Side-chain recognition of ribosomal protein uS19 by an antibody Fv

The target, small ribosomal subunit protein uS19: MARAVWKGPFVDPSLLKKIGKLKDQSTKKPIKTWARNSTITPDFVGISFLIHNGKKFIPITISDEMVGHKLGEFAPTRQFAGHTPADKKAAAEKTPASKPGEKK

The starting antibody Fv: VH: QVQLVQSGAEMKKPGASVKVSCKASGYTFTSHLIHWVRQAPGQGLEWMGWIGPKYGKTNYAQKFQDWVTMTRDTSINTAYMELRLRSDDTAVYYCARMVNTPNGAMLPDWGQGTLVTVSS VL: DIQMTQSPSFLSASVGDRVTITCRASQGIDAFFAWYQQKPGKAPKLLIYAIDYLHRGVPSRFGGSGSGTEFTLTISSLQPEDFATYYCQQHYSSPWTFGPGTKVEIK

Folding the sequences together gives this model.
Amino acid sequence: MARAVWKGPFVDPSLLKKIGKLKDQSTKKPIKTWARNSTITPDFVGISFLIHNGKKFIPITISDEMVGHKLGEFAPTRQFAGHTPADKKAAAEKTPASKPGEKK
Amino acid sequence: QVQLVQSGAEMKKPGASVKVSCKASGYTFTSHLIHWVRQAPGQGLEWMGWIGPKYGKTNYAQKFQDWVTMTRDTSINTAYMELRLRSDDTAVYYCARMVNTPNGAMLPDWGQGTLVTVSS
Amino acid sequence: DIQMTQSPSFLSASVGDRVTITCRASQGIDAFFAWYQQKPGKAPKLLIYAIDYLHRGVPSRFGGSGSGTEFTLTISSLQPEDFATYYCQQHYSSPWTFGPGTKVEIK
């Protein structure tokens, strides 16, 4: 049974270690990670990540609005192109009845 | 429509400071980093740093670390870049909004630029 | 710091030509890469981000490709409104850096 600590914001310990090492470097290169379930903290702001989406790494730079969300939310297993041209193609391969209008 | 509207041109002497403003509209100001980029006359683009408006976190290029201060006022959706000027700081100064997409990060929205002329 | 270079520095071409601009990074930058267009007196305009994704509203004649340290911008059929300077940019590591630019002129 998960405890309040476990149900609280999970932050991947290996990411914390990598972020800690970045402050010892003059040049902060991106952190490559598979830890899609890690919560983004304010310390992450401005850090660049390569986040695995199951197929490839997505290049993301953390901004303020991302704090409190999970890394994987910004490297979805389905790609969005912003405008509908890619959504039109994706609708042809993904169920068109799906409601891609996410919470936002 | 996203807009970044910058303050007007400035003429300054070496040793003075300039504070360029960047007023944002058409989006939630606290949700996106604001980058500052300058361009000397006839030259390319030079990144200066960014500010995160919600938490006030900044990151400056090392070249500017002791010379620039980036701030914001969230009550009026405005970012500021203040620079203590030297004779080679004549440039157009831009602000730009960073956006993350499912395909990656980008700088899609730029202010119109602010010319700062430094003359002795 | 990561240096970005561009080739050519200047390019003279006719309307309808296929134009290719190359950008090279001094080290691998993954997909932290973008192309911008800038016209005189104007701010840079984002064309392409993450190597090959067209920004919204950018004409389909623009395309990006590349990986690692070498990246290419292609204009498949040059139009009169494409006269501009083109900049590549890395955001792999601080400081973010731009290429020196490629100026495209019409013959």

The site centred on the target strand from Ile58 to Ile62. Heavy-chain CDR-H3 lay along this strand, while CDR-H1 and CDR-H2 met an acidic patch formed by Asp43, Asp64 and Glu65. The light chain covered Pro30, Leu50 and Pro59. Numbering is sequential along each chain; antibody residues are labelled heavy-chain or light-chain, and unlabelled residues belong to the target.

Every structure, gain, loss and tie described here was computed rather than measured. Each candidate was compared with the template, the best design up to that point.

The first candidate combined heavy-chain T30R, G52L and Y55D and was far inferior by the score. No reliable binding mode emerged. In the template, heavy-chain Tyr55 had rested against Pro42, Asp64 and Val67, while the other altered residues only grazed Asp64. Trading that ring for a carboxylate beside an acidic residue was plausibly costly, although the added bulk could also have contributed.

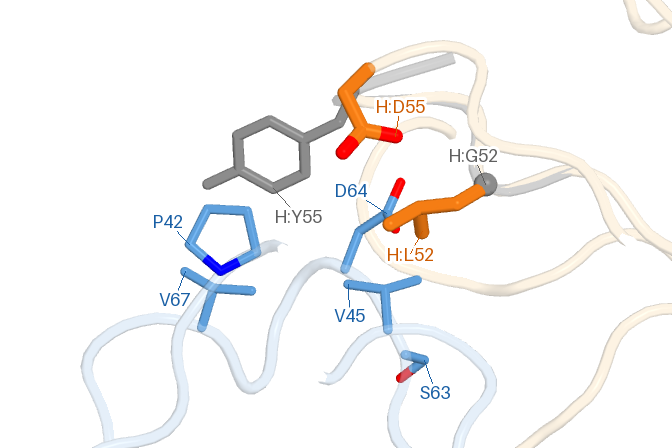
Heavy-chain Y55D and G52L overlaid on the template pose near Pro42, Asp64 and Val67, with old side chains gray, new ones orange and target residues blue. The close-ups each come from a single predicted structure, whose polar contacts are dashed; the text counts only contacts that most of the models share.

Heavy-chain N100W and P102S, together with light-chain S93E, gave a candidate inferior by the score, with no dependable placement. Heavy-chain Asn100 had hydrogen-bonded to the Thr61 backbone between Ile60 and Met66, where an indole may not have fitted. Heavy-chain Pro102 had touched Pro76, and light-chain Ser93 had skirted Lys28 and Lys29. The separate effects were unresolved.

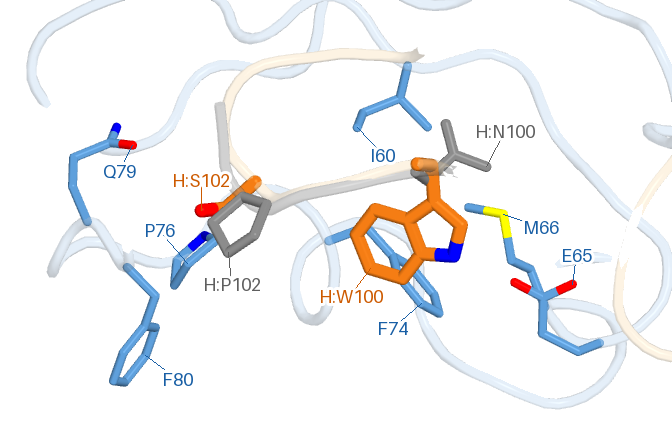
Heavy-chain N100W and P102S overlaid on the template pose near Ile60, Met66 and Pro76.

Heavy-chain N100I alone was far inferior by the score, and the complex could not be modelled with confidence. Isoleucine might seem suited to Ile60 and Met66, but its branched hydrocarbon side chain cannot reproduce the hydrogen bond to the Thr61 backbone. The position appeared to need a polar group despite its nonpolar neighbours.

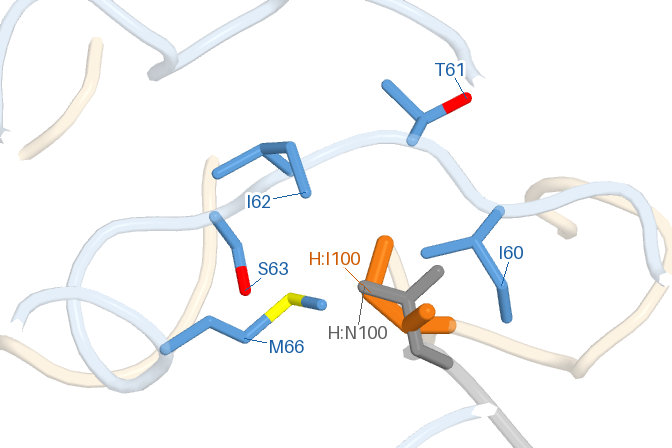
Heavy-chain N100I overlaid on the template pose beside Ile60, Thr61 and Met66.

With heavy-chain S31D, the candidate was about level by the score. Aspartate lay against Glu65 as serine had, and heavy-chain Asn100 lost its contact with Ile60. An acid was thus tolerated beside another acid, perhaps because water screened the charges. The starting design remained the template.

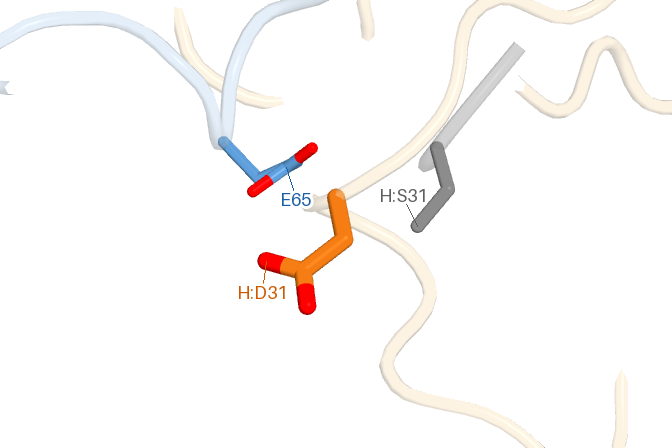
Heavy-chain S31D beside Glu65.

The heavy-chain changes S31Y, G52R and G104R produced a candidate far inferior by the score. Its position on the target was uncertain. The original small residues had lain by Glu65, Asp64 and the Ile58 to Ile60 stretch, respectively. Large side chains may have crowded these close approaches, and replacing glycines may have restricted the loops.

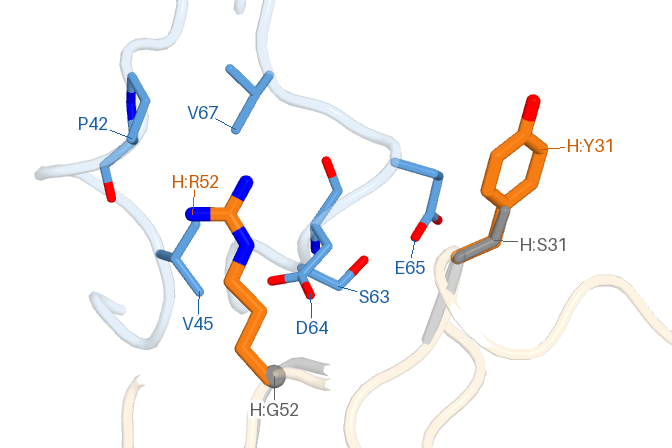
Heavy-chain S31Y and G52R overlaid on the template pose near Asp64 and Glu65.

Heavy-chain P102I left the score essentially unchanged and was not retained. Proline had sat against Pro76, whereas isoleucine only brushed Ile58, Pro76 and Phe80. The antibody shifted, and heavy-chain Lys57 lost its hydrogen bonds to the backbone of Asp43 and Val45. Proline was evidently not essential at this point in the loop.

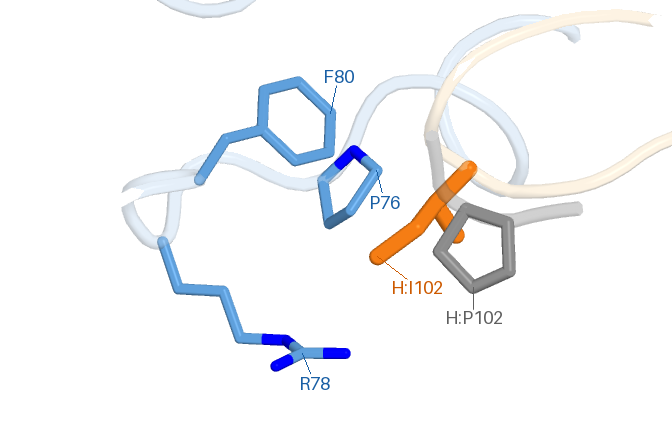
Heavy-chain P102I near Pro76 and Phe80, with the earlier antibody overlaid on the new pose.

A candidate carrying heavy-chain M98N with light-chain F32M and Y92L proved far inferior by the score and yielded no credible pose. Heavy-chain Met98 had covered Thr61, light-chain Phe32 had spanned Pro30, Ser48, Leu50 and Pro59, and light-chain Tyr92 had leaned on Lys29 and Pro30. Reducing so much nonpolar surface at once may have been excessive, but no single change could be blamed.

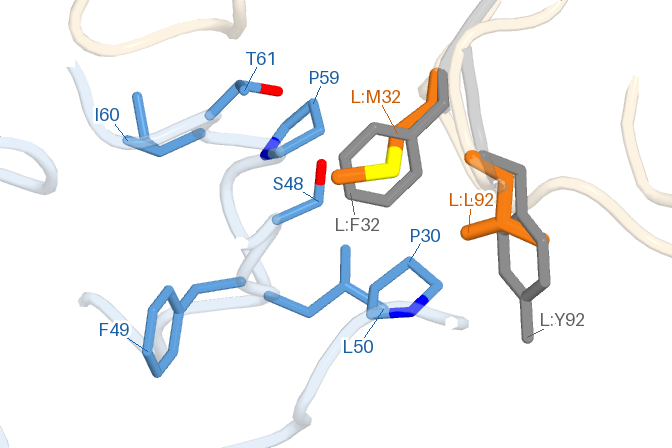
Light-chain F32M and Y92L overlaid on the template pose near Pro30, Leu50 and Pro59.

Heavy-chain S31D and P102D, combined with light-chain F32M, were superior by the score. Heavy-chain Asp31 stayed against Glu65 despite their like charges, and heavy-chain Asp102 met Lys94 in place of Pro76. Light-chain Met32 kept Leu50 and Pro59 but released Pro30 and Ser48, while light-chain Asp30 left Leu50.

As the pose moved, heavy-chain Lys57 exchanged its hydrogen bonds to the target backbone for a salt bridge with Asp43 and contact with Pro42. The backbone of heavy-chain Tyr55 also bonded to Asp64. This closer engagement of the acidic patch may have explained the gain, which belonged to the changes as a group. The candidate became the template.

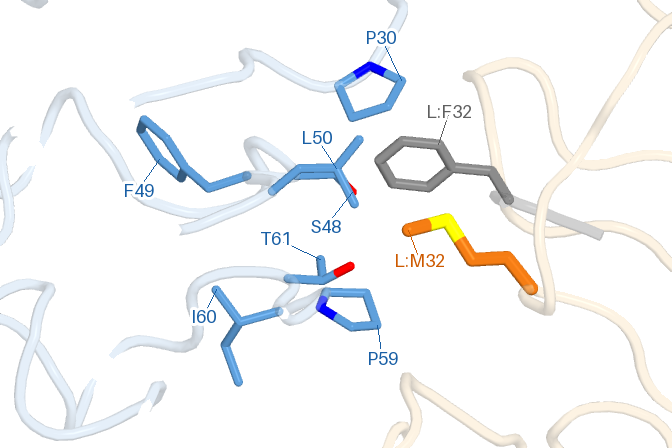
Light-chain F32M among Pro30, Ser48, Leu50 and Pro59.

Heavy-chain Y55R was inferior by the score. Arginine preserved the contacts with Pro42 and Val67 and formed a salt bridge with Asp64, and light-chain Asp52 paired with Lys88. However, heavy-chain Lys57 gave up Pro42 and its Asp43 salt bridge, returning to its earlier hydrogen bonds, and heavy-chain Leu33 left Ser63. A complementary charge apparently could not replace a rigid ring that supported the surrounding contacts.

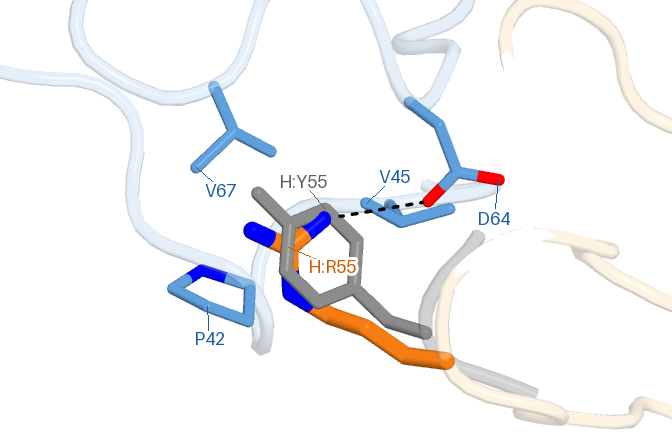
Heavy-chain Y55R beside Pro42, Asp64 and Val67.

The heavy-chain L33I candidate was comparable by the score. Isoleucine retained the contact with Ser63 and also reached Val45. Either aliphatic shape seemed adequate, and the template kept leucine.

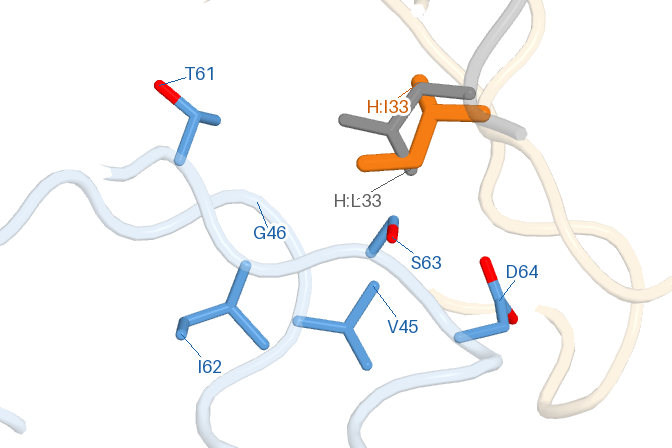
Heavy-chain L33I near Val45 and Ser63.

Heavy-chain N100S made the design superior by the score. Serine preserved the hydrogen bond to the Thr61 backbone as the pose shifted, while giving up the contacts with Ile60 and Met66 and a backbone hydrogen bond to Lys94. Considered alongside the isoleucine and tryptophan candidates, this suggested that the strand favored a compact hydrogen-bonding group over additional bulk. The change entered the template.

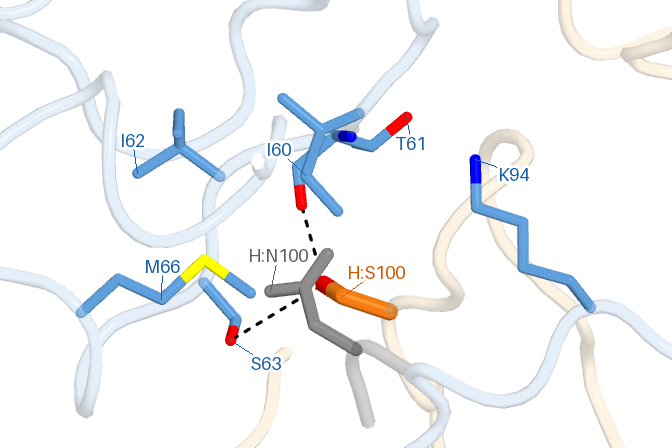
Heavy-chain N100S near Ile60, Thr61 and Met66.

Light-chain M32F, Y53N and S94T together were inferior by the score. Phenylalanine regained Pro30, Ser48 and Leu50, whereas methionine by then touched only Pro59. Neither residue at light-chain position 53 made a lasting contact. Threonine kept the backbone pairing with Lys28 and added a side-chain hydrogen bond to that backbone. The shift brought heavy-chain Ala105 onto Thr61 and light-chain Tyr92 onto Lys29, but broke the hydrogen bonds from light-chain Asp1 to Thr27 and light-chain Gln27 to Lys29. Those losses may have mattered; broader packing did not ensure a better result.

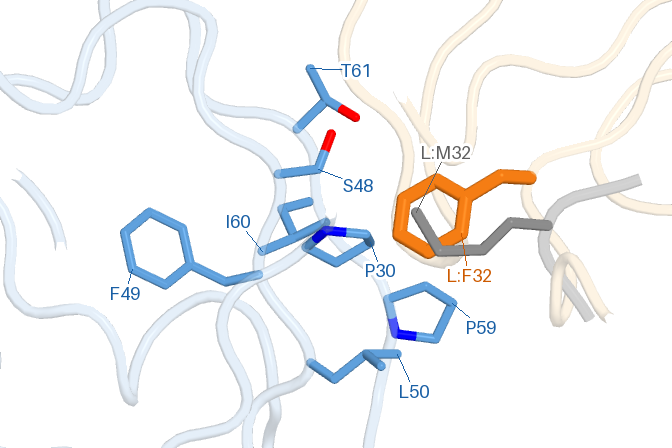
Light-chain M32F among Pro30, Ser48, Leu50 and Pro59.

Heavy-chain Y55Q, D102N and N103Y also gave a candidate inferior by the score. Glutamine held Pro42 but lost Asp64 and Val67. Heavy-chain Asn102 touched the target only lightly, as aspartate had, and heavy-chain Tyr103 found no stable partner where asparagine had grazed Pro59. In the altered pose, heavy-chain Trp50 left Val45, and heavy-chain Lys57 again traded Pro42 and its salt bridge for bonds to the target backbone. The resemblance to the Y55R candidate implicated the missing ring, without isolating it.

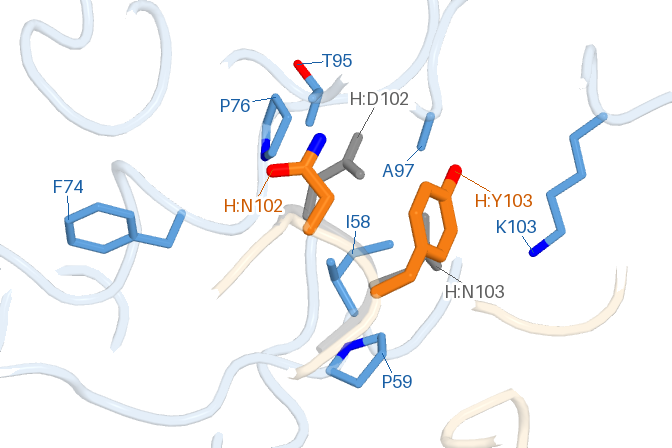
Heavy-chain D102N and N103Y near Ile58, Pro59 and Pro76.

The combination of heavy-chain Y55F and K57N with light-chain S94G was inferior by the score. Phenylalanine retained Pro42 and Val67 but not Asp64. The shorter, neutral asparagine kept only Val45, forfeiting Pro42 and the Asp43 salt bridge. Glycine maintained the backbone pairing with Lys28 but no longer nestled against it. Heavy-chain Asn59 went from hydrogen bonding with Lys28 to simple contact, light-chain Gln27 released Lys29, and heavy-chain Ala105 gained Thr61. A weaker hold on the acidic patch was a plausible cause.

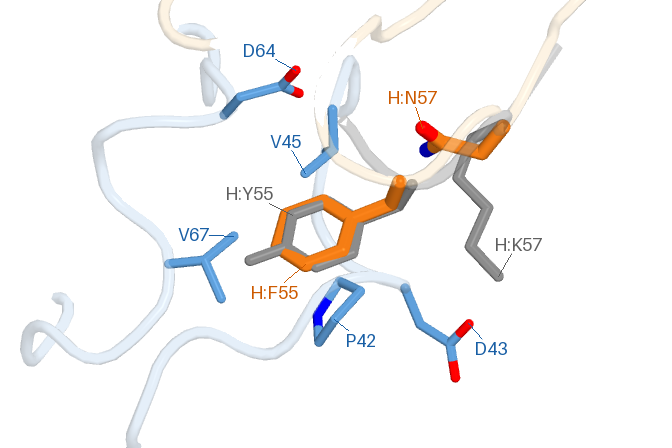
Heavy-chain Y55F and K57N near Pro42, Asp43, Asp64 and Val67.

Heavy-chain W50Y and D102P with light-chain S94T were superior by the score, and all were retained. Tryptophan had lain over Val45 and Gly46; tyrosine let go of Val45 but hydrogen-bonded to the Gly46 backbone, which the absence of a side chain leaves accessible. The restored proline made only glancing contacts, including Pro59, Phe74 and Pro76, and threonine preserved the backbone pairing with Lys28. As the pose adjusted, heavy-chain Asn59 settled against Lys28 and light-chain Gln27 lost its bond to Lys29. The new hydrogen bond offered a reasonable explanation, although W50Y was never tested alone.

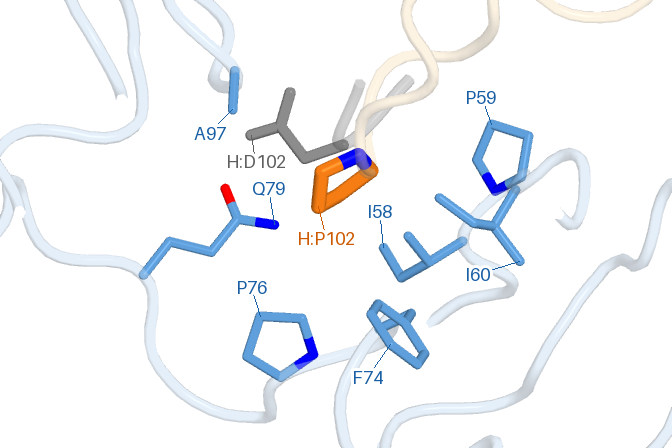
Heavy-chain D102P near Pro59, Phe74 and Pro76.

This candidate was the best overall, far superior to the start by the score, with a confidently predicted interface. It differed from the start by heavy-chain S31D, W50Y and N100S and light-chain F32M and S94T.

Its sequence: VH: QVQLVQSGAEMKKPGASVKVSCKASGYTFTDHLIHWVRQAPGQGLEWMGYIGPKYGKTNYAQKFQDWVTMTRDTSINTAYMELRLRSDDTAVYYCARMVSTPNGAMLPDWGQGTLVTVSS VL: DIQMTQSPSFLSASVGDRVTITCRASQGIDAMFAWYQQKPGKAPKLLIYAIDYLHRGVPSRFGGSGSGTEFTLTISSLQPEDFATYYCQQHYSTPWTFGPGTKVEIK

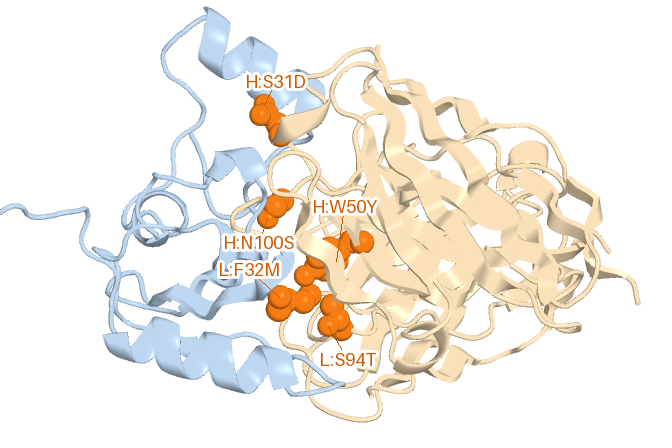
The final complex, with the target pale blue, the antibody pale orange and side chains differing from the start shown as orange spheres.

The predictions favored a binder that satisfied the target's exposed backbone, most clearly through a small polar residue at heavy-chain position 100, facing Thr61. The best model also used heavy-chain Tyr50 against Gly46 and the backbone of light-chain Thr94 against Lys28. At the acidic patch, the preferred arrangement was heavy-chain Tyr55 across Pro42, Asp64 and Val67, with heavy-chain Lys57 paired to Asp43. Packing came from heavy-chain Met98 on Thr61, an aliphatic residue at heavy-chain position 33 on Ser63, light-chain Met32 on Pro59, and light-chain Tyr92 on Lys29 and Pro30, though most of these were not tested individually.

Heavy-chain positions 31 and 102 appeared to allow some variety. The predictions disfavored large or nonpolar residues at heavy-chain position 100 and replacement of heavy-chain Tyr55, even by a residue that formed a salt bridge. On the weaker evidence of combined changes, they also argued against adding bulk at heavy-chain Gly52 and Gly104.